Substitutions in a minibinder against a bacterial SEL1-type repeat protein

The starting design is a 76-residue minibinder that lays its third helix against a mostly helical surface of the target, a bacterial TPR repeat protein of the SEL1 subfamily. All structures here are model-generated, and effects on binding are predicted from them rather than measured.

Target sequence: MAVEAMERAWNLETVPESSREAMAHAYLMAARAGRMEAMTNVALHLEHGDGIRQDVPEAMRWMRKAAGLGDDVAAFNLALCYEKGKGPSGRPNLRLAERWYRRSLALGFPPARANLATVLAKSPRGARMKEAIALFLADVRRGDLKNLRYVAECFELGRGVRKNLKRAIQLYKQAAEAGDAGAQCVLGWMCLGGVGGPVDLLGAFKWYQLSAKQGDASALYSLGGMYLDGEGAPKSKARAIQCFKKAAEQGHAKSMASLKALGVEV

Starting binder sequence: MTALEALRRVLESSDLTEEERRALEILYRALATGEGISLEEQHETHQYFREAKRASSPEEAKAILVERALKFAESR

Here is the predicted structure of the unmutated complex.
């Protein structure tokens, strides 16, 4: 029964993608027959309405069943549903999200670590922030720099760790060197304001250029101001206007105001 | 002139509303102490100060700094 249903679903996966409805229903049949792998697949189809009528409550029931049988991805997906407020209450349930992210991680799904840390960071009054930072730092030590700027912000602001501006600056530098546009913009702010050293207009210009090249609106605005004033580069009204226009396209209010002040149609 | 000096001079103005004076005092103290203000917020304030330096009149420069103070106080 379960083996035959999975073989039927597998055979349908070798047909053209236009058969998504047949694939979803084959997974449903296999899941009803007890095939754990089909439970995770049909839950995804039901959650998104892919080849089958969308039914998030039923999707979550399949996720819970598969997770109870040891499916690490199902536990992760269930946690994500609770975090996003897809459960019966219609509101985020961060306590259940934490529980299922921990289960997913325990079952051997490393991506759950960052999600668990994010949920812990949202705890009232920052009660769980110390654990959240430790989890993020574990990822950083493994070379996953995705959350490095967030960790830097925590040291800057004293969120779950003692405030440490020197440590925050080191982490922002590491993130900026890894290409994080937000961190590059922060380094530009530090150079321009003399934070952690003397004012460094050339350094600010270089960091803002890197961040602006990635489309960061704050960096574009700051770079435009530097061109307008001739800071770190020769004065150029034309280049300032180009920067302000790109930031204004993203709804950056000060850039729109600057264009108007320069007589440029917004 | 520094952003702190500019804010202090605006606070000495006699034509501020109570709301404007309170907002300026909040921003001034935050900048002076570094307390209750992020690096991003400090940077935003310095951008307003740079804009005020380019203003065509003292009244325009004051309005720019008052605008920043009101936004900072409101975001708390």
């Amino acid at each position: 029964m379960a083996v035959e249903a999975m073989e039927r679903a597998w055979n349908l996966e070798t047909v053209p993608e236009s058969s998504r409805e047949a694939m979803a229903h084959a997974y449903l049949m296999a899941a009803r027959a007890g095939r754990m792998e089909a439970m995770t697949n049909v839950a995804l189809h039901l959650e998104h309405g892919d080849g089958i009528r969308q039914d998030v409550p039923e999707a979550m029931r399949w996720m819970r069943k598969a997770a109870g049988l040891g499916d690490d991805v199902a536990a992760f997906n269930l946690a994500l549903c609770y975090e996003k407020g897809k459960g019966p209450s219609g509101r985020p349930n961060l306590r259940l999200a934490e529980r299922w992210y921990r289960r997913s991680l325990a079952l051997g799904f490393p991506p759950a670590r960052a999600n668990l840390a994010t949920v812990l960071a949202k705890s009232p009054r920052g009660a769980r922030m110390k654990e959240a930072i430790a989890l993020f730092l574990a990822d950083v030590r493994r070379g996953d720099l995705k959350n490095l700027r967030y960790v830097a912000e925590c040291f800057e602001l004293g969120r779950g760790v003692r405030k440490n501006l020197k440590r925050a600056i080191q982490l922002y530098k590491q993130a900026a060197e890894a290409g994080d546009a937000g961190a590059q913009c922060v380094l530009g702010w530090m150079c321009l304001g003399g934070v952690g050293g003397p004012v460094d207009l050339l350094g600010a210009f270089k960091w803002y250029q890197l961040s602006a090249k990635q489309g960061d609106a704050s960096a574009l605005y700051s770079l435009g101001g530097m061109y307008l004033d001739g800071e770190g580069a020769p004065k150029s009204k034309a280049r300032a206007i180009q920067c302000f226009k790109k930031a204004a396209e993203q709804g950056h209010a000060k850039s729109m105001a600057s264009l108007k002040a320069l007589g440029v149609e917004v | 002139m520094t952003a702190l000096e500019a804010l202090r001079r605006v606070l000495e103005s006699s034509d501020l509303t109570e709301e404007e004076r309170r907002a300026l005092e909040i921003l001034y103290r935050a900048l002076a102490t570094g307390e209750g203000i992020s690096l991003e917020e400090q940077h935003e304030t310095h951008q307003y100060f740079r804009e005020a330096k380019r203003a065509s009149s003292p009244e325009e420069a004051k309005a720019i700094l008052v605008e920043r103070a009101l936004k900072f106080a409101e975001s708390r």

At one end of the helix, binder Leu39 rests against target Glu156, Met190 and Val195 and makes a backbone hydrogen bond to Glu156. Binder Glu40 and His43 both lie against target Trp189, and His43 hydrogen bonds to that residue and to target Ser222. Further along, binder Gln47 meets target Tyr221, and binder Tyr48 meets target Lys254. Salt bridges line the far end, joining binder Arg50 to target Asp229 and Glu231, binder Glu51 to target Lys254, and binder Arg54 to target Asp229. Each trial is built on and compared with the reference, the best design so far, which is initially this one.

In trial 1, Arg50Asn is likely a setback. The arginine makes its salt bridges and a hydrogen bond to the backbone of target Gly225, whereas the asparagine variant cannot be placed on the target with confidence. Asparagine may be too short to span the gap, but no reliable structure confirms this.

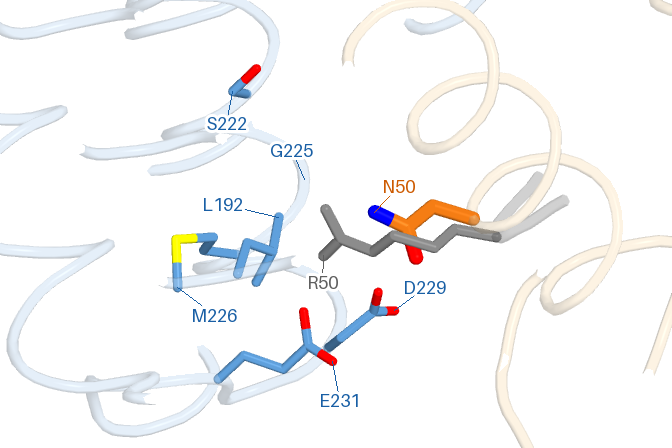
Arg50Asn, with the old side chain in gray, the new one in orange, and target residues including Gly225, Asp229 and Glu231 in blue. Each close-up shows one of several predicted models, with close polar atoms joined by dashes; only those that persist from model to model count as bonds in the text.

Incorporating Ser38Trp in trial 2 is predicted to reduce affinity. Binder Ser38 sits in the loop before the binding helix and only grazes target Glu156 and Leu157. With tryptophan there, no dependable binding arrangement emerges, possibly because this edge has little room for a large ring.

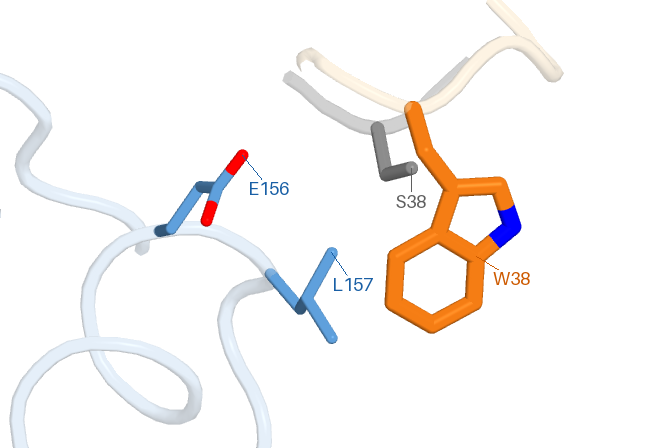
Ser38Trp beside target Glu156 and Leu157.

According to the model, Glu40Asp in trial 3 likely diminishes binding. The glutamate lies against target Trp189, and the placement of the aspartate variant is uncertain. Aspartate keeps the charge but is shorter and less suited to a helix, either of which could contribute.

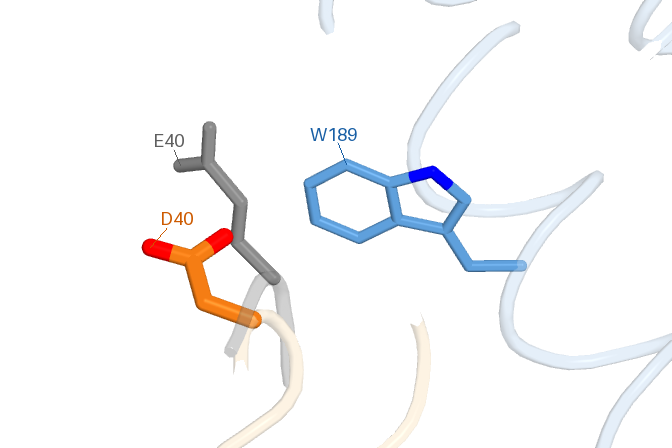
Glu40Asp with target Trp189.

Once Gln47Phe is in the sequence, in trial 4, affinity is expected to be lower. Binder Gln47 contacts target Tyr221 near the middle of the interface. Phenylalanine could in principle stack on that ring, but the model finds no convincing complex. A rigid, nonpolar side chain may fit poorly so near the hydroxyl of target Ser222.

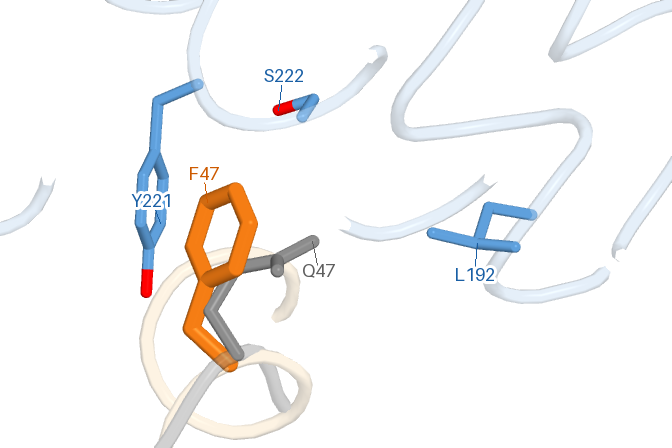
Gln47Phe among target Leu192, Tyr221 and Ser222.

If Arg50Gln is applied to the binder, as in trial 5, predicted binding goes up sharply. Glutamine gives up the arginine's salt bridges and its hydrogen bond to target Gly225, and merely brushes target Asp229. Elsewhere, binder Gln42 and His46 settle against target Trp189, and binder His43 against target Tyr208. Binder Glu40 loses its contact with Trp189, and His43 its hydrogen bond to it. The benefit therefore seems to come from better seating of the helix, which a side chain of intermediate length may permit. This variant becomes the reference.

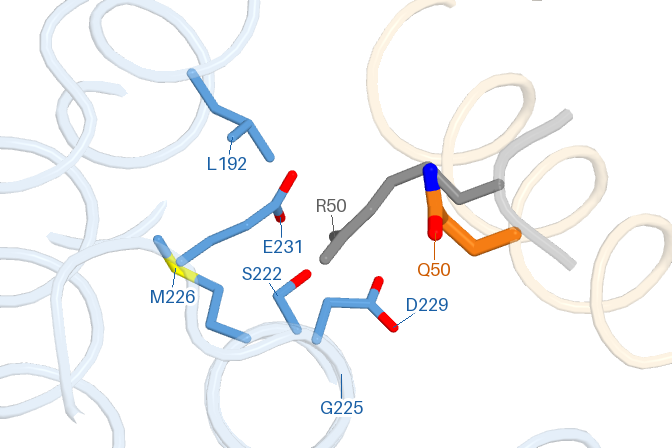
Arg50Gln with nearby target residues, including Gly225, Asp229 and Glu231.

In trial 6, Glu40Met is likely an improvement. The glutamate now has no lasting contact with the target, while methionine reaches target Val186, and binder Leu39 also comes to lie against that valine. A flexible nonpolar side chain plausibly suits this hydrophobic patch better than a carboxylate does. Met40 is carried forward.

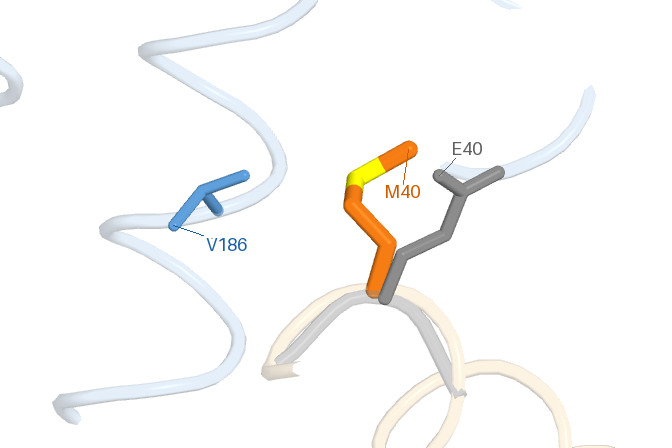
Glu40Met with target Val186.

Incorporating Gln50Ile and Arg54Tyr together in trial 7 is predicted to boost affinity. Where binder Gln50 only skims target Tyr221 and Asp229, isoleucine fits against Tyr221 and Gly225, whose lack of a side chain leaves room on the target helix. Binder Arg54 in the reference leans on target Leu228; tyrosine keeps that contact and adds a hydrogen bond to target Asp229. Binder Gln42 also gains a hydrogen bond to target Trp189. This trial alone cannot divide the credit, and both substitutions enter the reference.

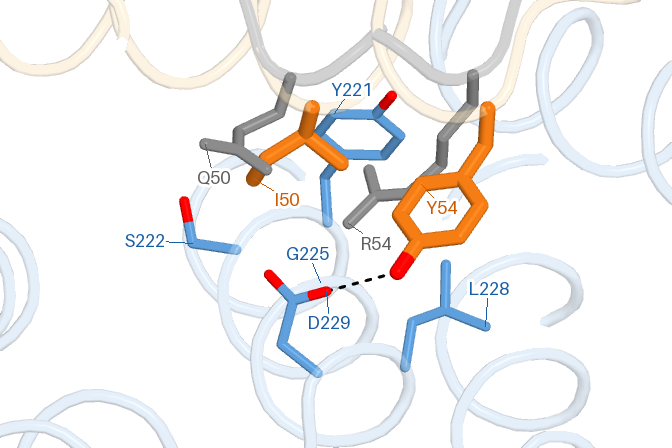
Gln50Ile and Arg54Tyr with target Tyr221, Ser222, Gly225, Leu228 and Asp229.

The model indicates that the reversion Tyr54Arg, in trial 8, likely diminishes binding greatly. Arginine forms a salt bridge with target Asp229 but no longer covers Leu228. Losses spread along the helix: binder Ile50 leaves target Tyr221, binder His46 leaves target Leu192, and binder Gln42 loses its hydrogen bond to target Trp189. With Ile50 present, nonpolar packing at position 54 appears to be worth more than a charge pair. Tyr54 stays.

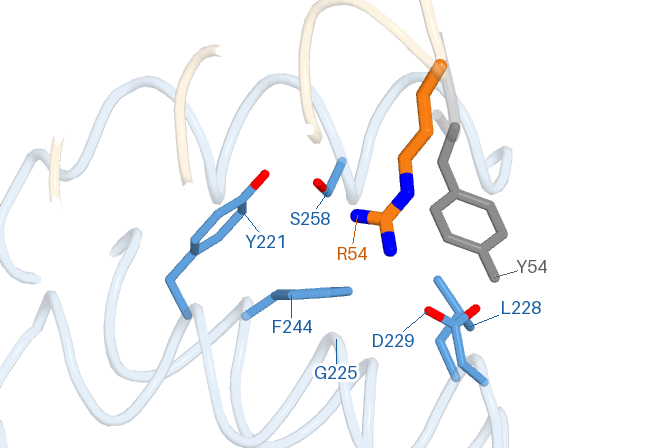
Tyr54Arg with target residues including Tyr221, Leu228 and Asp229.

With Ala55Leu in the sequence, in trial 9, computed affinity is much lower. Binder Ala55, in the loop after the helix, lightly touches target Ala261, whereas leucine finds no stable partner and the binder shifts. Binder Ile50 comes away from target Tyr221 and Gly225, and binder His46 from target Leu192. In the new position, binder Ser38 hydrogen bonds to target Glu153 and binder Glu35 pairs with target Arg159, but binder Arg29 also approaches that like-charged arginine. The added bulk may be incompatible with the earlier seating.

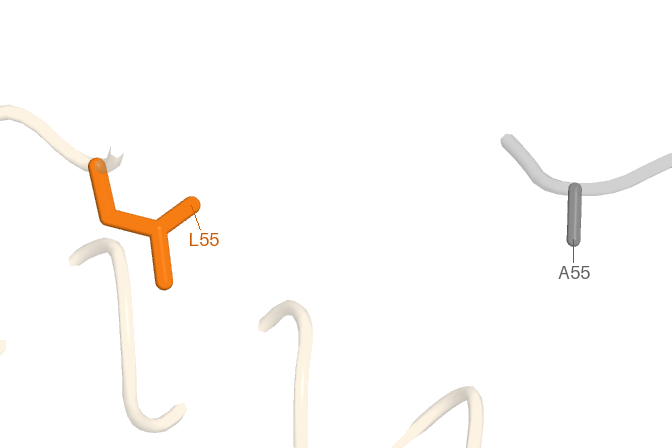
Ala55Leu, with the previous binder overlaid on the new pose and no target residue near enough to draw.

If Glu51Asp is applied, in trial 10, binding is expected to go down steeply. Binder Glu51 lies along target Lys254 and has a backbone hydrogen bond with target Tyr221, and aspartate maintains neither. Since the charge is unchanged, the loss probably reflects shorter reach, perhaps along with a weaker preference for the helix.

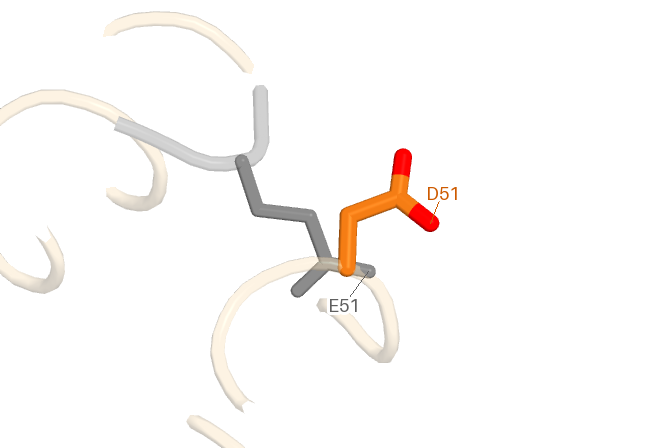
Glu51Asp, with the earlier binder superposed on the new pose and no target residue within drawing range.

In trial 11, Gln42Arg is likely a major setback. Both side chains rest on target Trp189, but only glutamine hydrogen bonds to it. The glutamine amide can accept a hydrogen bond from the indole NH, while the arginine side chain can only donate, which may explain the difference.

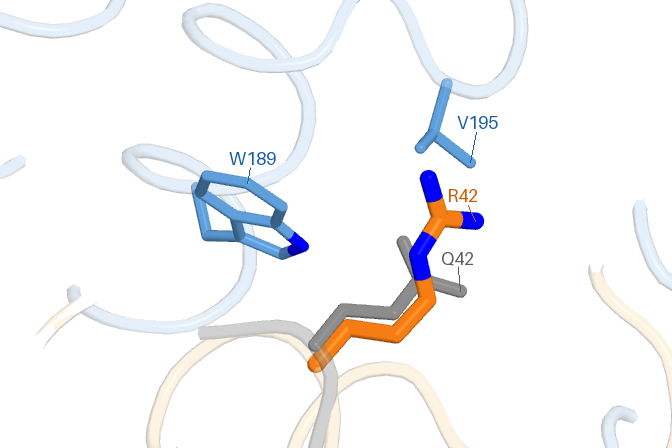
Gln42Arg beside target Trp189 and Val195.

Incorporating Tyr54Met in trial 12 is predicted to leave affinity about the same. Methionine loses the hydrogen bond to target Asp229 but keeps the contact with Leu228 and extends to target Phe244, Ser258 and Leu262. The broader packing apparently offsets the lost polar interaction. The reference retains Tyr54.

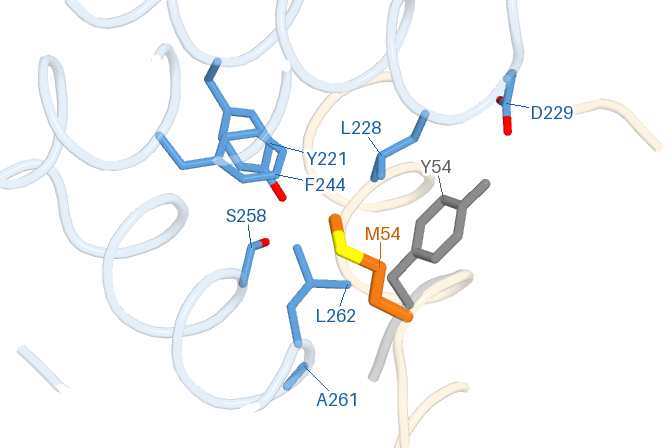
Tyr54Met with target residues including Leu228, Asp229, Phe244, Ser258 and Leu262.

By the model's account, combining Gln47Ala and Tyr54Arg in trial 13 likely weakens binding severely. In the reference, binder Gln47 hydrogen bonds to target Ser218, including its backbone, and to Ser222, while lying against target Tyr221 and Lys254. Alanine has no amide for such bonds, and arginine replaces the tyrosine that engages target Leu228 and Asp229. The variant yields no trustworthy complex. Because Tyr54Arg alone is already very costly, the separate effect of Gln47Ala is unknown.

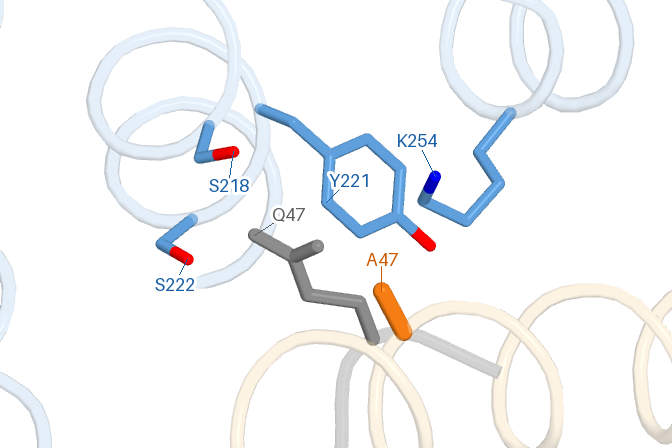
Gln47Ala with target Ser218, Tyr221, Ser222 and Lys254.

Once Ile50Val is in place, in trial 14, modelled affinity is far lower. Valine, one carbon smaller, does not hold the isoleucine's contacts with target Tyr221 and Gly225. The binder moves, acquiring the same contacts with target Glu153 and Arg159 seen with Ala55Leu. Binder Gln42 loses its hydrogen bond to target Trp189, binder Gln47 its bond to the backbone of target Ser218, and binder His46 its contact with target Leu192. A close fit at position 50 thus seems to help position the whole helix.

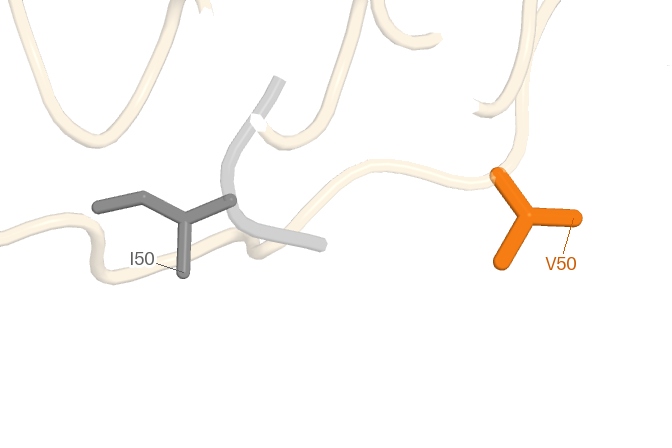
Ile50Val, with the previous binder laid over the new pose and no target residue close enough to show.

The best design overall is the one from trial 7. It differs from the start by Glu40Met, Arg50Ile and Arg54Tyr, is predicted to bind far better, and has a confidently modelled interface.

Final binder sequence: MTALEALRRVLESSDLTEEERRALEILYRALATGEGISLMEQHETHQYFIEAKYASSPEEAKAILVERALKFAESR

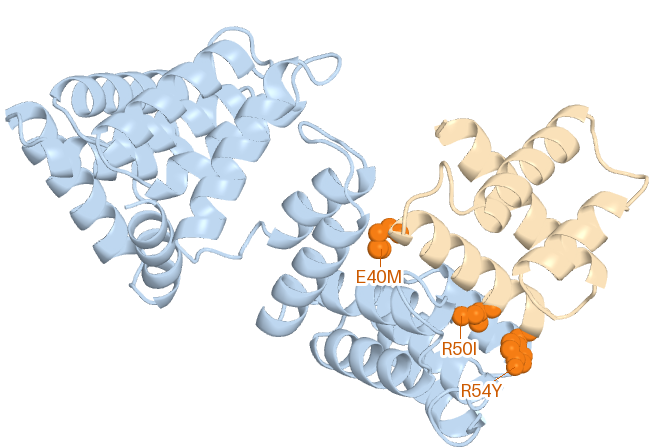
The whole final complex, with the target in pale blue, the binder in pale orange, and the side chains that differ from the start as orange spheres.

Against this target, the predictions favor a helix with nonpolar contacts at both ends and hydrogen bonds between them. At one end, binder Leu39 and Met40 cover the patch around target Val186. In the middle, binder Gln42, His43 and His46 gather around target Trp189, with Gln42 supplying a hydrogen-bonding amide. His43 also bonds to target Tyr208 and Ser222, and binder Gln47 to target Ser218 and Ser222. At the other end, the favored binder residues are isoleucine at 50 against target Tyr221 and Gly225, glutamate at 51 joining Tyr48 against target Lys254, and tyrosine or methionine at 54 over target Leu228. Binder Lys53 provides a salt bridge to target Asp229.

The predictions disfavor arginine at binder positions 42, 50 and 54, even where it forms salt bridges. They also weigh against short side chains (aspartate at 40 or 51, asparagine or valine at 50), phenylalanine at 47, and bulky replacements for Ser38 and Ala55 in the loops flanking the helix.